The target is the ribonuclease VapC from candidate division MSBL1.

Target sequence: MVLVDTTFIIDVMKRVPEAIDKAEELERSSEETRIPTPVIFELCEGIERSDHPIEKWEKVMRVLASFLEAPLNSKHAREAGRKSGRLIREGKALDPINVLIGGMATAEGEFLVTRDGDFERIPGVKVEGY

Starting nanobody sequence: QVQLVESGGGVVQAGGSLRLSCAASGSTSNILIAAWYRQAPGNVRRLVAAIDYANGVTNYEDSVRGRFTISRDNAENTVSLQMNSLKPEDTAIYYCNVLRRSPRNRGLGASWGQGTQVTVSS

This is the structural model for those sequences.
Amino acid sequence: MVLVDTTFIIDVMKRVPEAIDKAEELERSSEETRIPTPVIFELCEGIERSDHPIEKWEKVMRVLASFLEAPLNSKHAREAGRKSGRLIREGKALDPINVLIGGMATAEGEFLVTRDGDFERIPGVKVEGY
Amino acid sequence: QVQLVESGGGVVQAGGSLRLSCAASGSTSNILIAAWYRQAPGNVRRLVAAIDYANGVTNYEDSVRGRFTISRDNAENTVSLQMNSLKPEDTAIYYCNVLRRSPRNRGLGASWGQGTQVTVSS
Repeated sequence: MVLVDTTFIIDVMKRVPEAIDKAEELERSSEETRIPTPVIFELCEGIERSDHPIEKWEKVMRVLASFLEAPLNSKHAREAGRKSGRLIREGKALDPINVLIGGMATAEGEFLVTRDGDFERIPGVKVEGY
Repeated sequence: QVQLVESGGGVVQAGGSLRLSCAASGSTSNILIAAWYRQAPGNVRRLVAAIDYANGVTNYEDSVRGRFTISRDNAENTVSLQMNSLKPEDTAIYYCNVLRRSPRNRGLGASWGQGTQVTVSS
């Protein structure tokens, strides 16, 4: 199983060739993909802030319907909270949503498909770029 | 899996027309979006036109708007690109692509065609 993040979903919807290639690769490997519920939060927030939210909602909902979800749970929150607290103490604070997603990936021992370089700065996160 | 075969490329004089066709076979009922991309020598692959399978809405690169038309034929499982008023700048390898739901990995899948050359001479 792999987790996918917000950057991957957006790049696929924008038809970015590298993201399309990654989607083809993931299907060829038959590796199950899941979308973390914090990613759904980011997508919904971004759509509501946009110029054409109704049109974007319809398209995003059809894309999200293709995925199984990975719900954030207490195990994930504990892992992410410890990572976030350490990063803050070290002066290396990152966006809390990214640290939640990274904590989920680390807690489950799963790769995260992303283009966001910040995930490489979260200890223990295994990144599958594109 | 979906396999894509492009056809209709060739050499044409500036101002002429070509119709590209992309035949899809396999698990075609899950297609979300079909698109044509092009890649000129020394450049990156760029989106030309796309069609949404849910509502038929089309989108075009600005340089081709009004000259190119993307369409689909569900009975034939084909996606076509009608290219009118061709310019030398349209010279490229044209690729068909589909984005679809994939039960195999519980997410998205994609397929690319192998490409068809379009050459517009002045």

Nothing here is measured; all structures and effects on binding are computed predictions.

Introducing I33D/R106G into the binder (numbered sequentially along its chain) increases its predicted affinity. In CDR1, Ile33 only rests against target Arg15, whereas Asp33 forms a salt bridge with it. In CDR3, Gly106 gives up arginine's packing on target Glu32 and Leu68 but gains a backbone hydrogen bond with Leu68. Either substitution could be responsible. Both are kept, and this design becomes the template, the base for further changes.

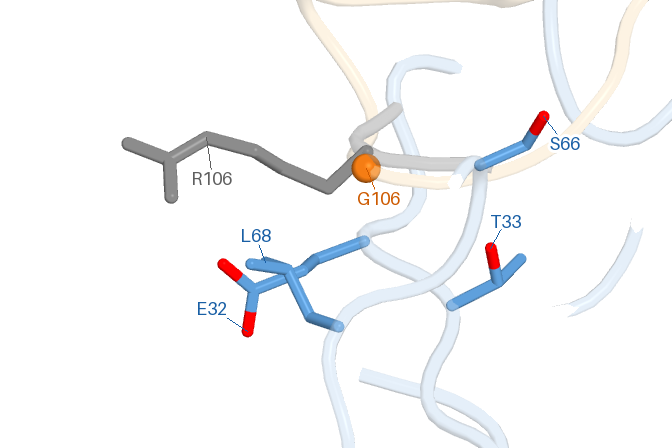
R106G near target Glu32, Thr33, Ser66 and Leu68, with the old side chain gray, the new residue orange and the target blue. The close-ups each come from a single predicted structure, whose polar contacts are dashed; a bond that most other predictions lack is treated as absent in the text.

Our model suggests that V57A has little effect on recognition of the target. Neither valine nor alanine at this CDR2 position makes a lasting contact, and the template stays as it is.

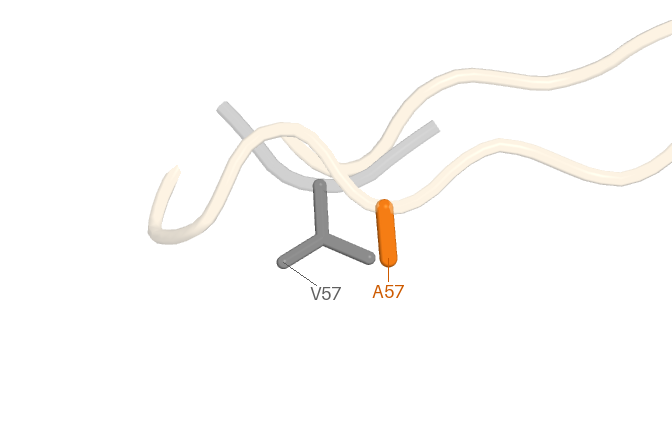
V57A, with no target residue near enough to draw.

The way I see it, A54G is a non-event for predicted binding. Removing the methyl group loosens CDR2's contact with target Arg62, while binder Asn55 gains a hydrogen bond to target Glu58. The two effects may cancel, and Ala54 stays.

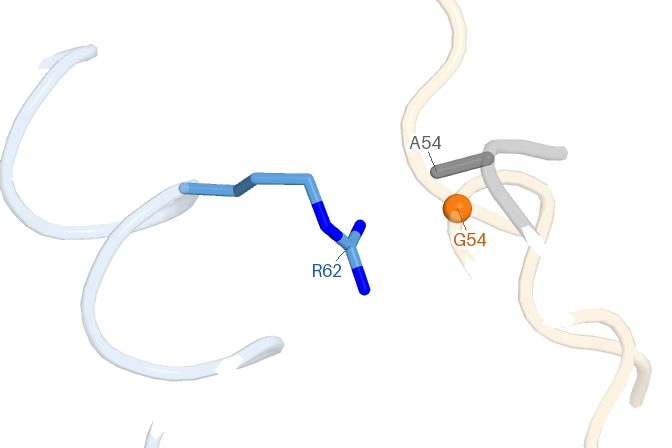
A54G beside target Arg62.

Against the template, D33H/N105S is predicted to be far worse. The binder can no longer be placed reliably, so there are no new contacts to read. Losing the charge that pairs binder Asp33 with target Arg15 is a plausible cause, but the design also replaces Asn105, which contacts target Glu27, Ser30 and Thr33. Neither substitution is kept.

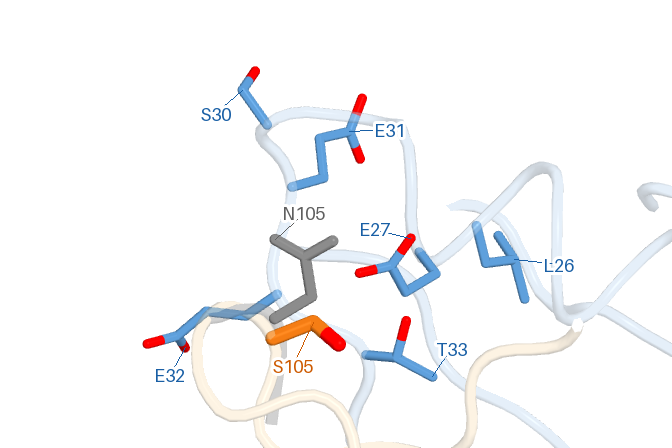
N105S near target Glu27, Ser30 and Thr33.

Introducing N55D/R101A lowers the expected affinity. Binder Asp55 puts a negative charge near target Glu58, and Ala101 loses most of arginine's packing against target Ser66. Repulsion, lost contact or both could explain the result, and the pair is dropped.

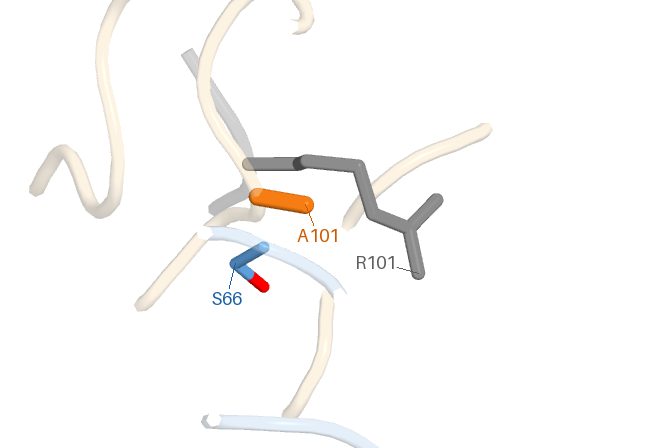
R101A beside target Ser66.

Our model suggests that N105T enhances recognition. Threonine gives up asparagine's hydrogen bond to the backbone of target Glu27 but preserves the contact with Ser30 and the backbone pairing with Thr33. It adds packing on target Glu31 and a hydrogen bond from its own backbone to Arg34, while binder Arg104 takes over the bond to Glu27. A compact, branched side chain seems to seat CDR3 better along this target loop. Thr105 joins the template.

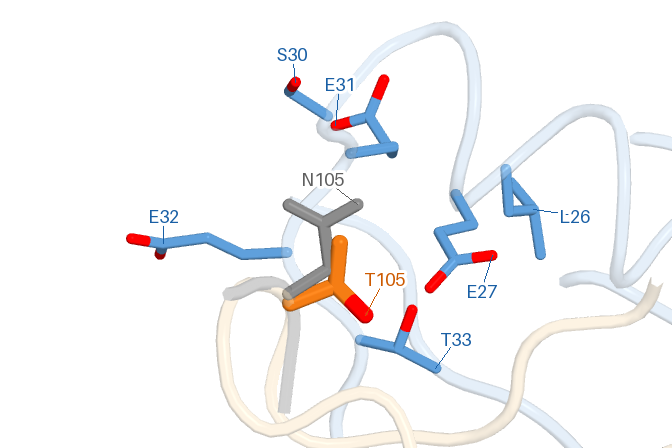
N105T among target Glu27, Ser30, Glu31 and Thr33.

As I read the prediction, R104I/G109R is a large loss for binding. Ile104 loses arginine's hydrogen bonds to target Glu27 and Ser30. Arg109 reaches target Leu26, Glu27 and Glu31, but binder Ser102 loses its hold on Glu27. The new contacts may come at the expense of a better network, though the blame cannot be divided here. The template is unchanged.

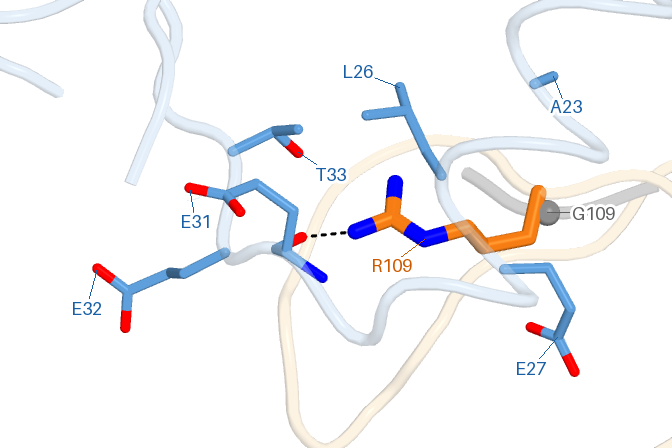
G109R near target Leu26, Glu27 and Glu31.

Compared with the template, N97Q gives far worse computed binding. Both amides hydrogen-bond to target Arg15, but with glutamine, the binder's framework Tyr37 loses a hydrogen bond to Arg15 and its packing on target Pro17. One extra methylene probably disturbs a closely fitted cluster, so Asn97 stays.

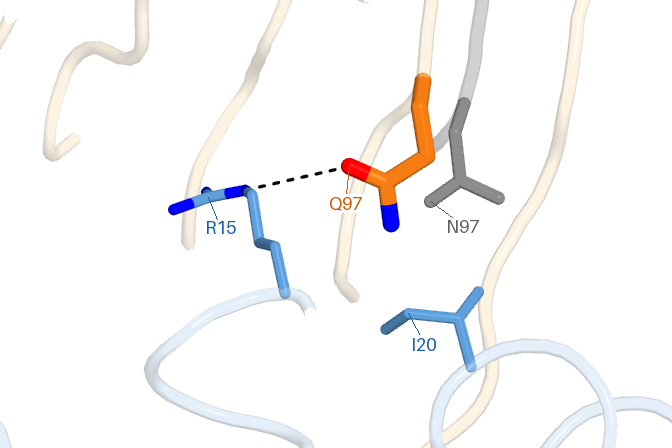
N97Q beside target Arg15 and Ile20.

Introducing R100T/L108S sharply decreases predicted affinity. Thr100 only grazes target Glu27, where arginine makes a salt bridge, and binder Ser102 loses its hydrogen bond there too. Ser108 still meets target Phe67 and adds a hydrogen bond to Ser66, but offers the aromatic ring much less nonpolar surface than leucine. Shrinking either side chain could be costly, and both substitutions are discarded.

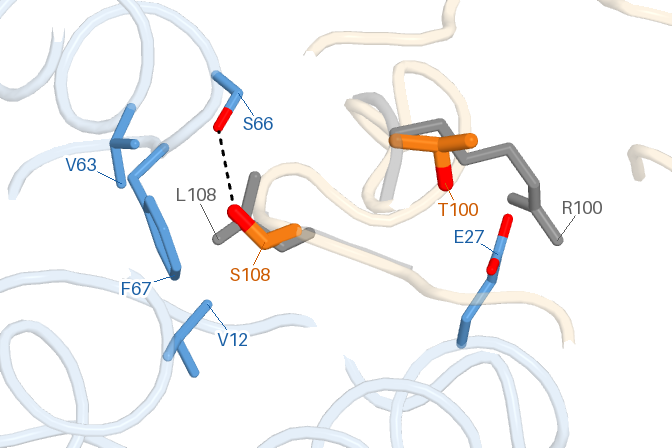
R100T/L108S near target Glu27, Ser66 and Phe67.

Our model suggests that R100F improves recognition. Phenylalanine trades the salt bridge with target Glu27 for packing against that residue, so a positive charge is not required here. Binder Leu108, Ala110 and Trp112 also gain contacts with target Ser66, Ala23 and Glu24, respectively. This broader fit may outweigh the loss of binder Ser102's packing and Arg104's hydrogen bond at Glu27. Phe100 enters the template.

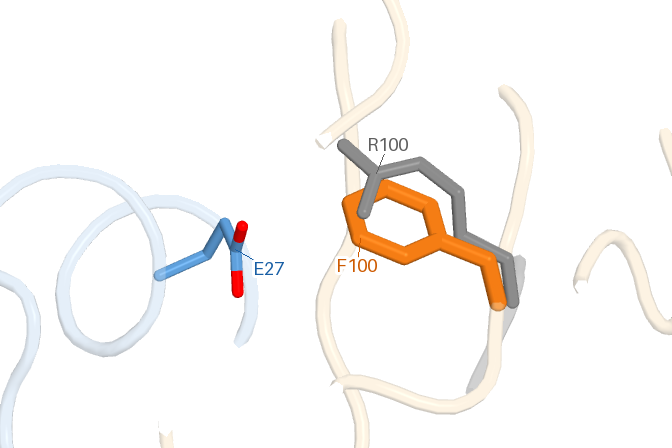
R100F beside target Glu27.

To my eye, D52Q makes no real difference to modelled binding. The CDR2 salt bridge with target Arg62 becomes a hydrogen bond, suggesting that a neutral polar partner serves about as well. The template retains Asp52.

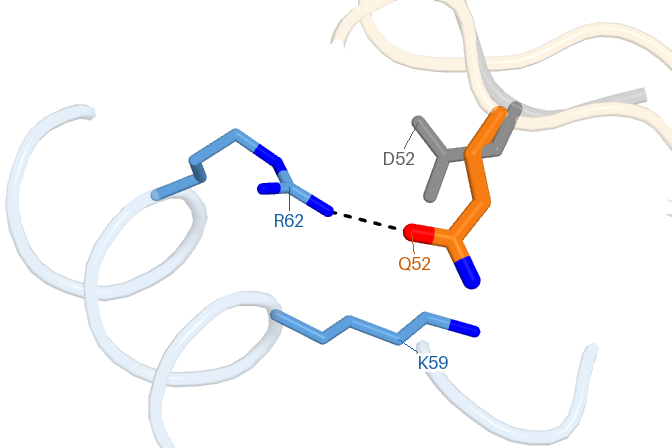
D52Q near target Lys59 and Arg62.

Relative to the template, D33G/F100M comes out far worse in the prediction. The binder docks differently, with Gly33 making no stable contact and Met100 brushing target Ala65 instead of lying against Glu27. Both designs that remove the salt bridge from binder Asp33 to target Arg15 fare badly, although neither isolates that loss. This pair is set aside.

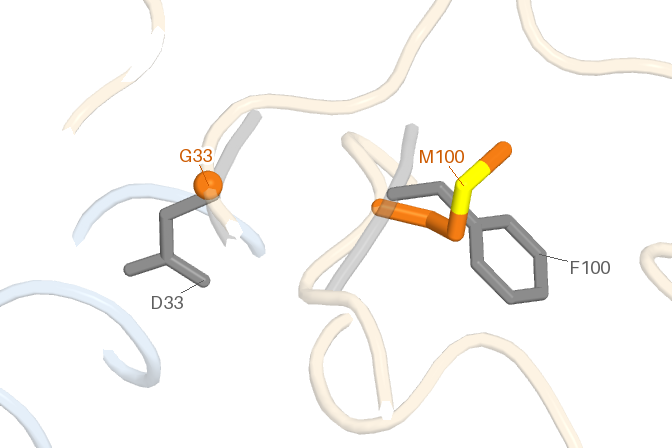
D33G/F100M, with the old binder laid onto the new pose and no target residue close enough to draw.

Introducing G109K reduces the computed affinity. Glycine hardly meets the target, whereas lysine, like arginine before it, reaches target Leu26, Glu27 and Glu31. Meanwhile, binder Ser102, Arg104 and Thr105 lose hydrogen bonds to target Glu27, Ser30 and Arg34, respectively. A long side chain here appears to displace its neighbours, even when its charge suits the acidic surface. Gly109 stays.

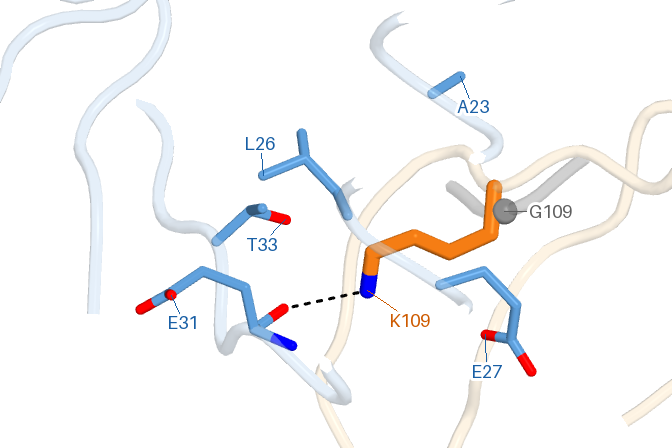
G109K near target Leu26, Glu27 and Glu31.

Our model suggests that G107Y hinders recognition. Glycine's backbone hydrogen bond to target Thr33 gives way to tyrosine packing on Glu32 and Leu68. Binder Thr105 also loses its contact with target Glu31 and its backbone pairing with Thr33. The ring probably pushes the loop out of alignment, and the template keeps Gly107.

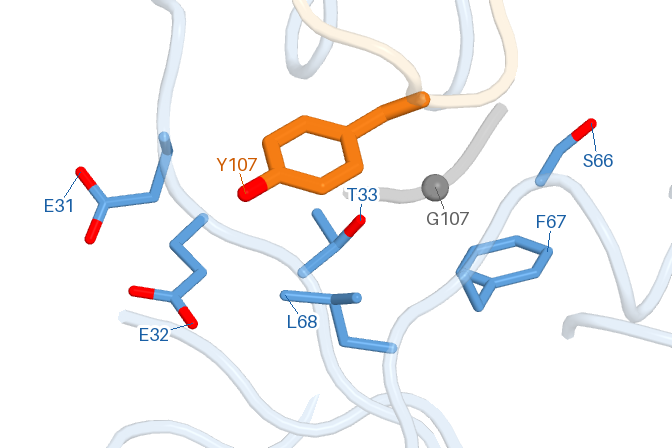
G107Y near target Glu32, Thr33 and Leu68.

The way I see it, S102T/G106A is a loss for predicted binding. Thr102 touches target Glu27 without serine's hydrogen bond. Ala106 swaps glycine's backbone pairing with target Leu68 for packing there and a hydrogen bond to Thr33, while binder Thr105 loses its bond to target Arg34. Either added methyl group might unsettle the loop, and neither is carried forward.

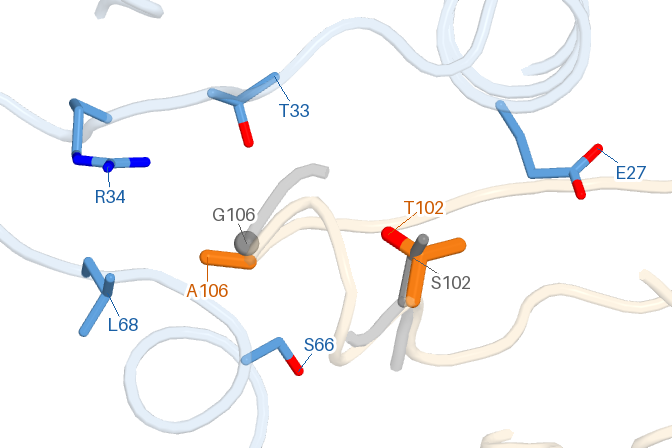
S102T/G106A near target Glu27, Thr33, Arg34 and Leu68.

Set against the template, T105H is expected to bind less well. Histidine touches more of the target, adding hydrogen bonds to Glu27 and the Glu31 backbone, but loses the bond to target Arg34. Binder Gly106 also loses its backbone pairing with target Leu68. How the loop sits may matter more than how much it touches, and Thr105 stays.

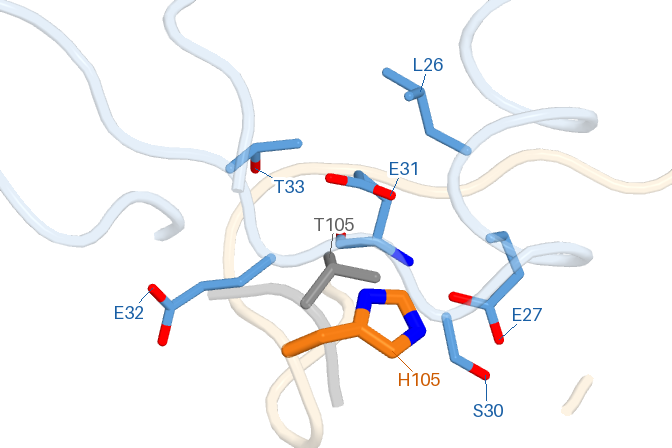
T105H among target Glu27, Ser30, Glu31 and Glu32.

The best design overall carries I33D/R100F/N105T/R106G. Its interface is modelled with confidence, and it is predicted to bind far better than the starting nanobody.

Final sequence: QVQLVESGGGVVQAGGSLRLSCAASGSTSNILDAAWYRQAPGNVRRLVAAIDYANGVTNYEDSVRGRFTISRDNAENTVSLQMNSLKPEDTAIYYCNVLFRSPRTGGLGASWGQGTQVTVSS

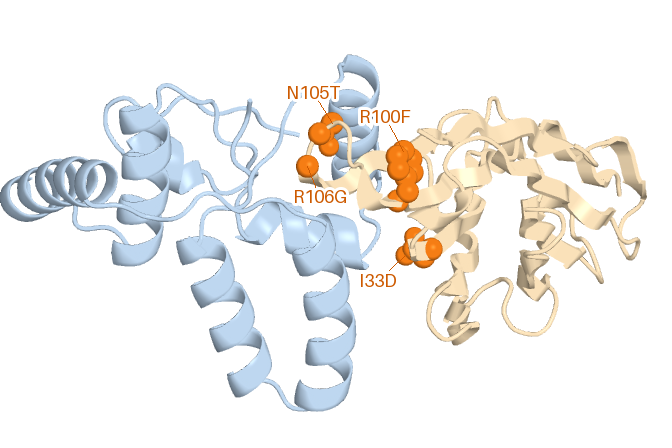
The final complex, with the target pale blue, the binder pale orange and the side chains that differ from the start as orange spheres.

The predictions favor a binder that surrounds target Arg15 with an acidic residue at position 33 and a close-fitting Tyr37 and Asn97. At target Glu27, they prefer an aromatic ring at binder position 100 to arginine, with Ser102 supplying a hydrogen bond. Further along CDR3, they favor a compact Thr105 and glycines at 106, 107 and 109, which appear to let the backbone bond with target Thr33, Arg34 and Leu68. Binder Leu99, Leu108, Ala110 and Trp112 provide nonpolar packing, though none is tested alone. CDR2 is more tolerant, with either aspartate or glutamine at 52 suiting target Arg62.

The predictions argue against lengthening binder residue 97, adding bulk at 105 or 107, or placing a long basic side chain at 109. Less certainly, because the evidence comes from paired substitutions, they also discourage removing the acid at 33, putting one at 55, or shrinking 100 and 108. Extra contact tends not to pay when it breaks the hydrogen bonds that align CDR3's backbone with the target.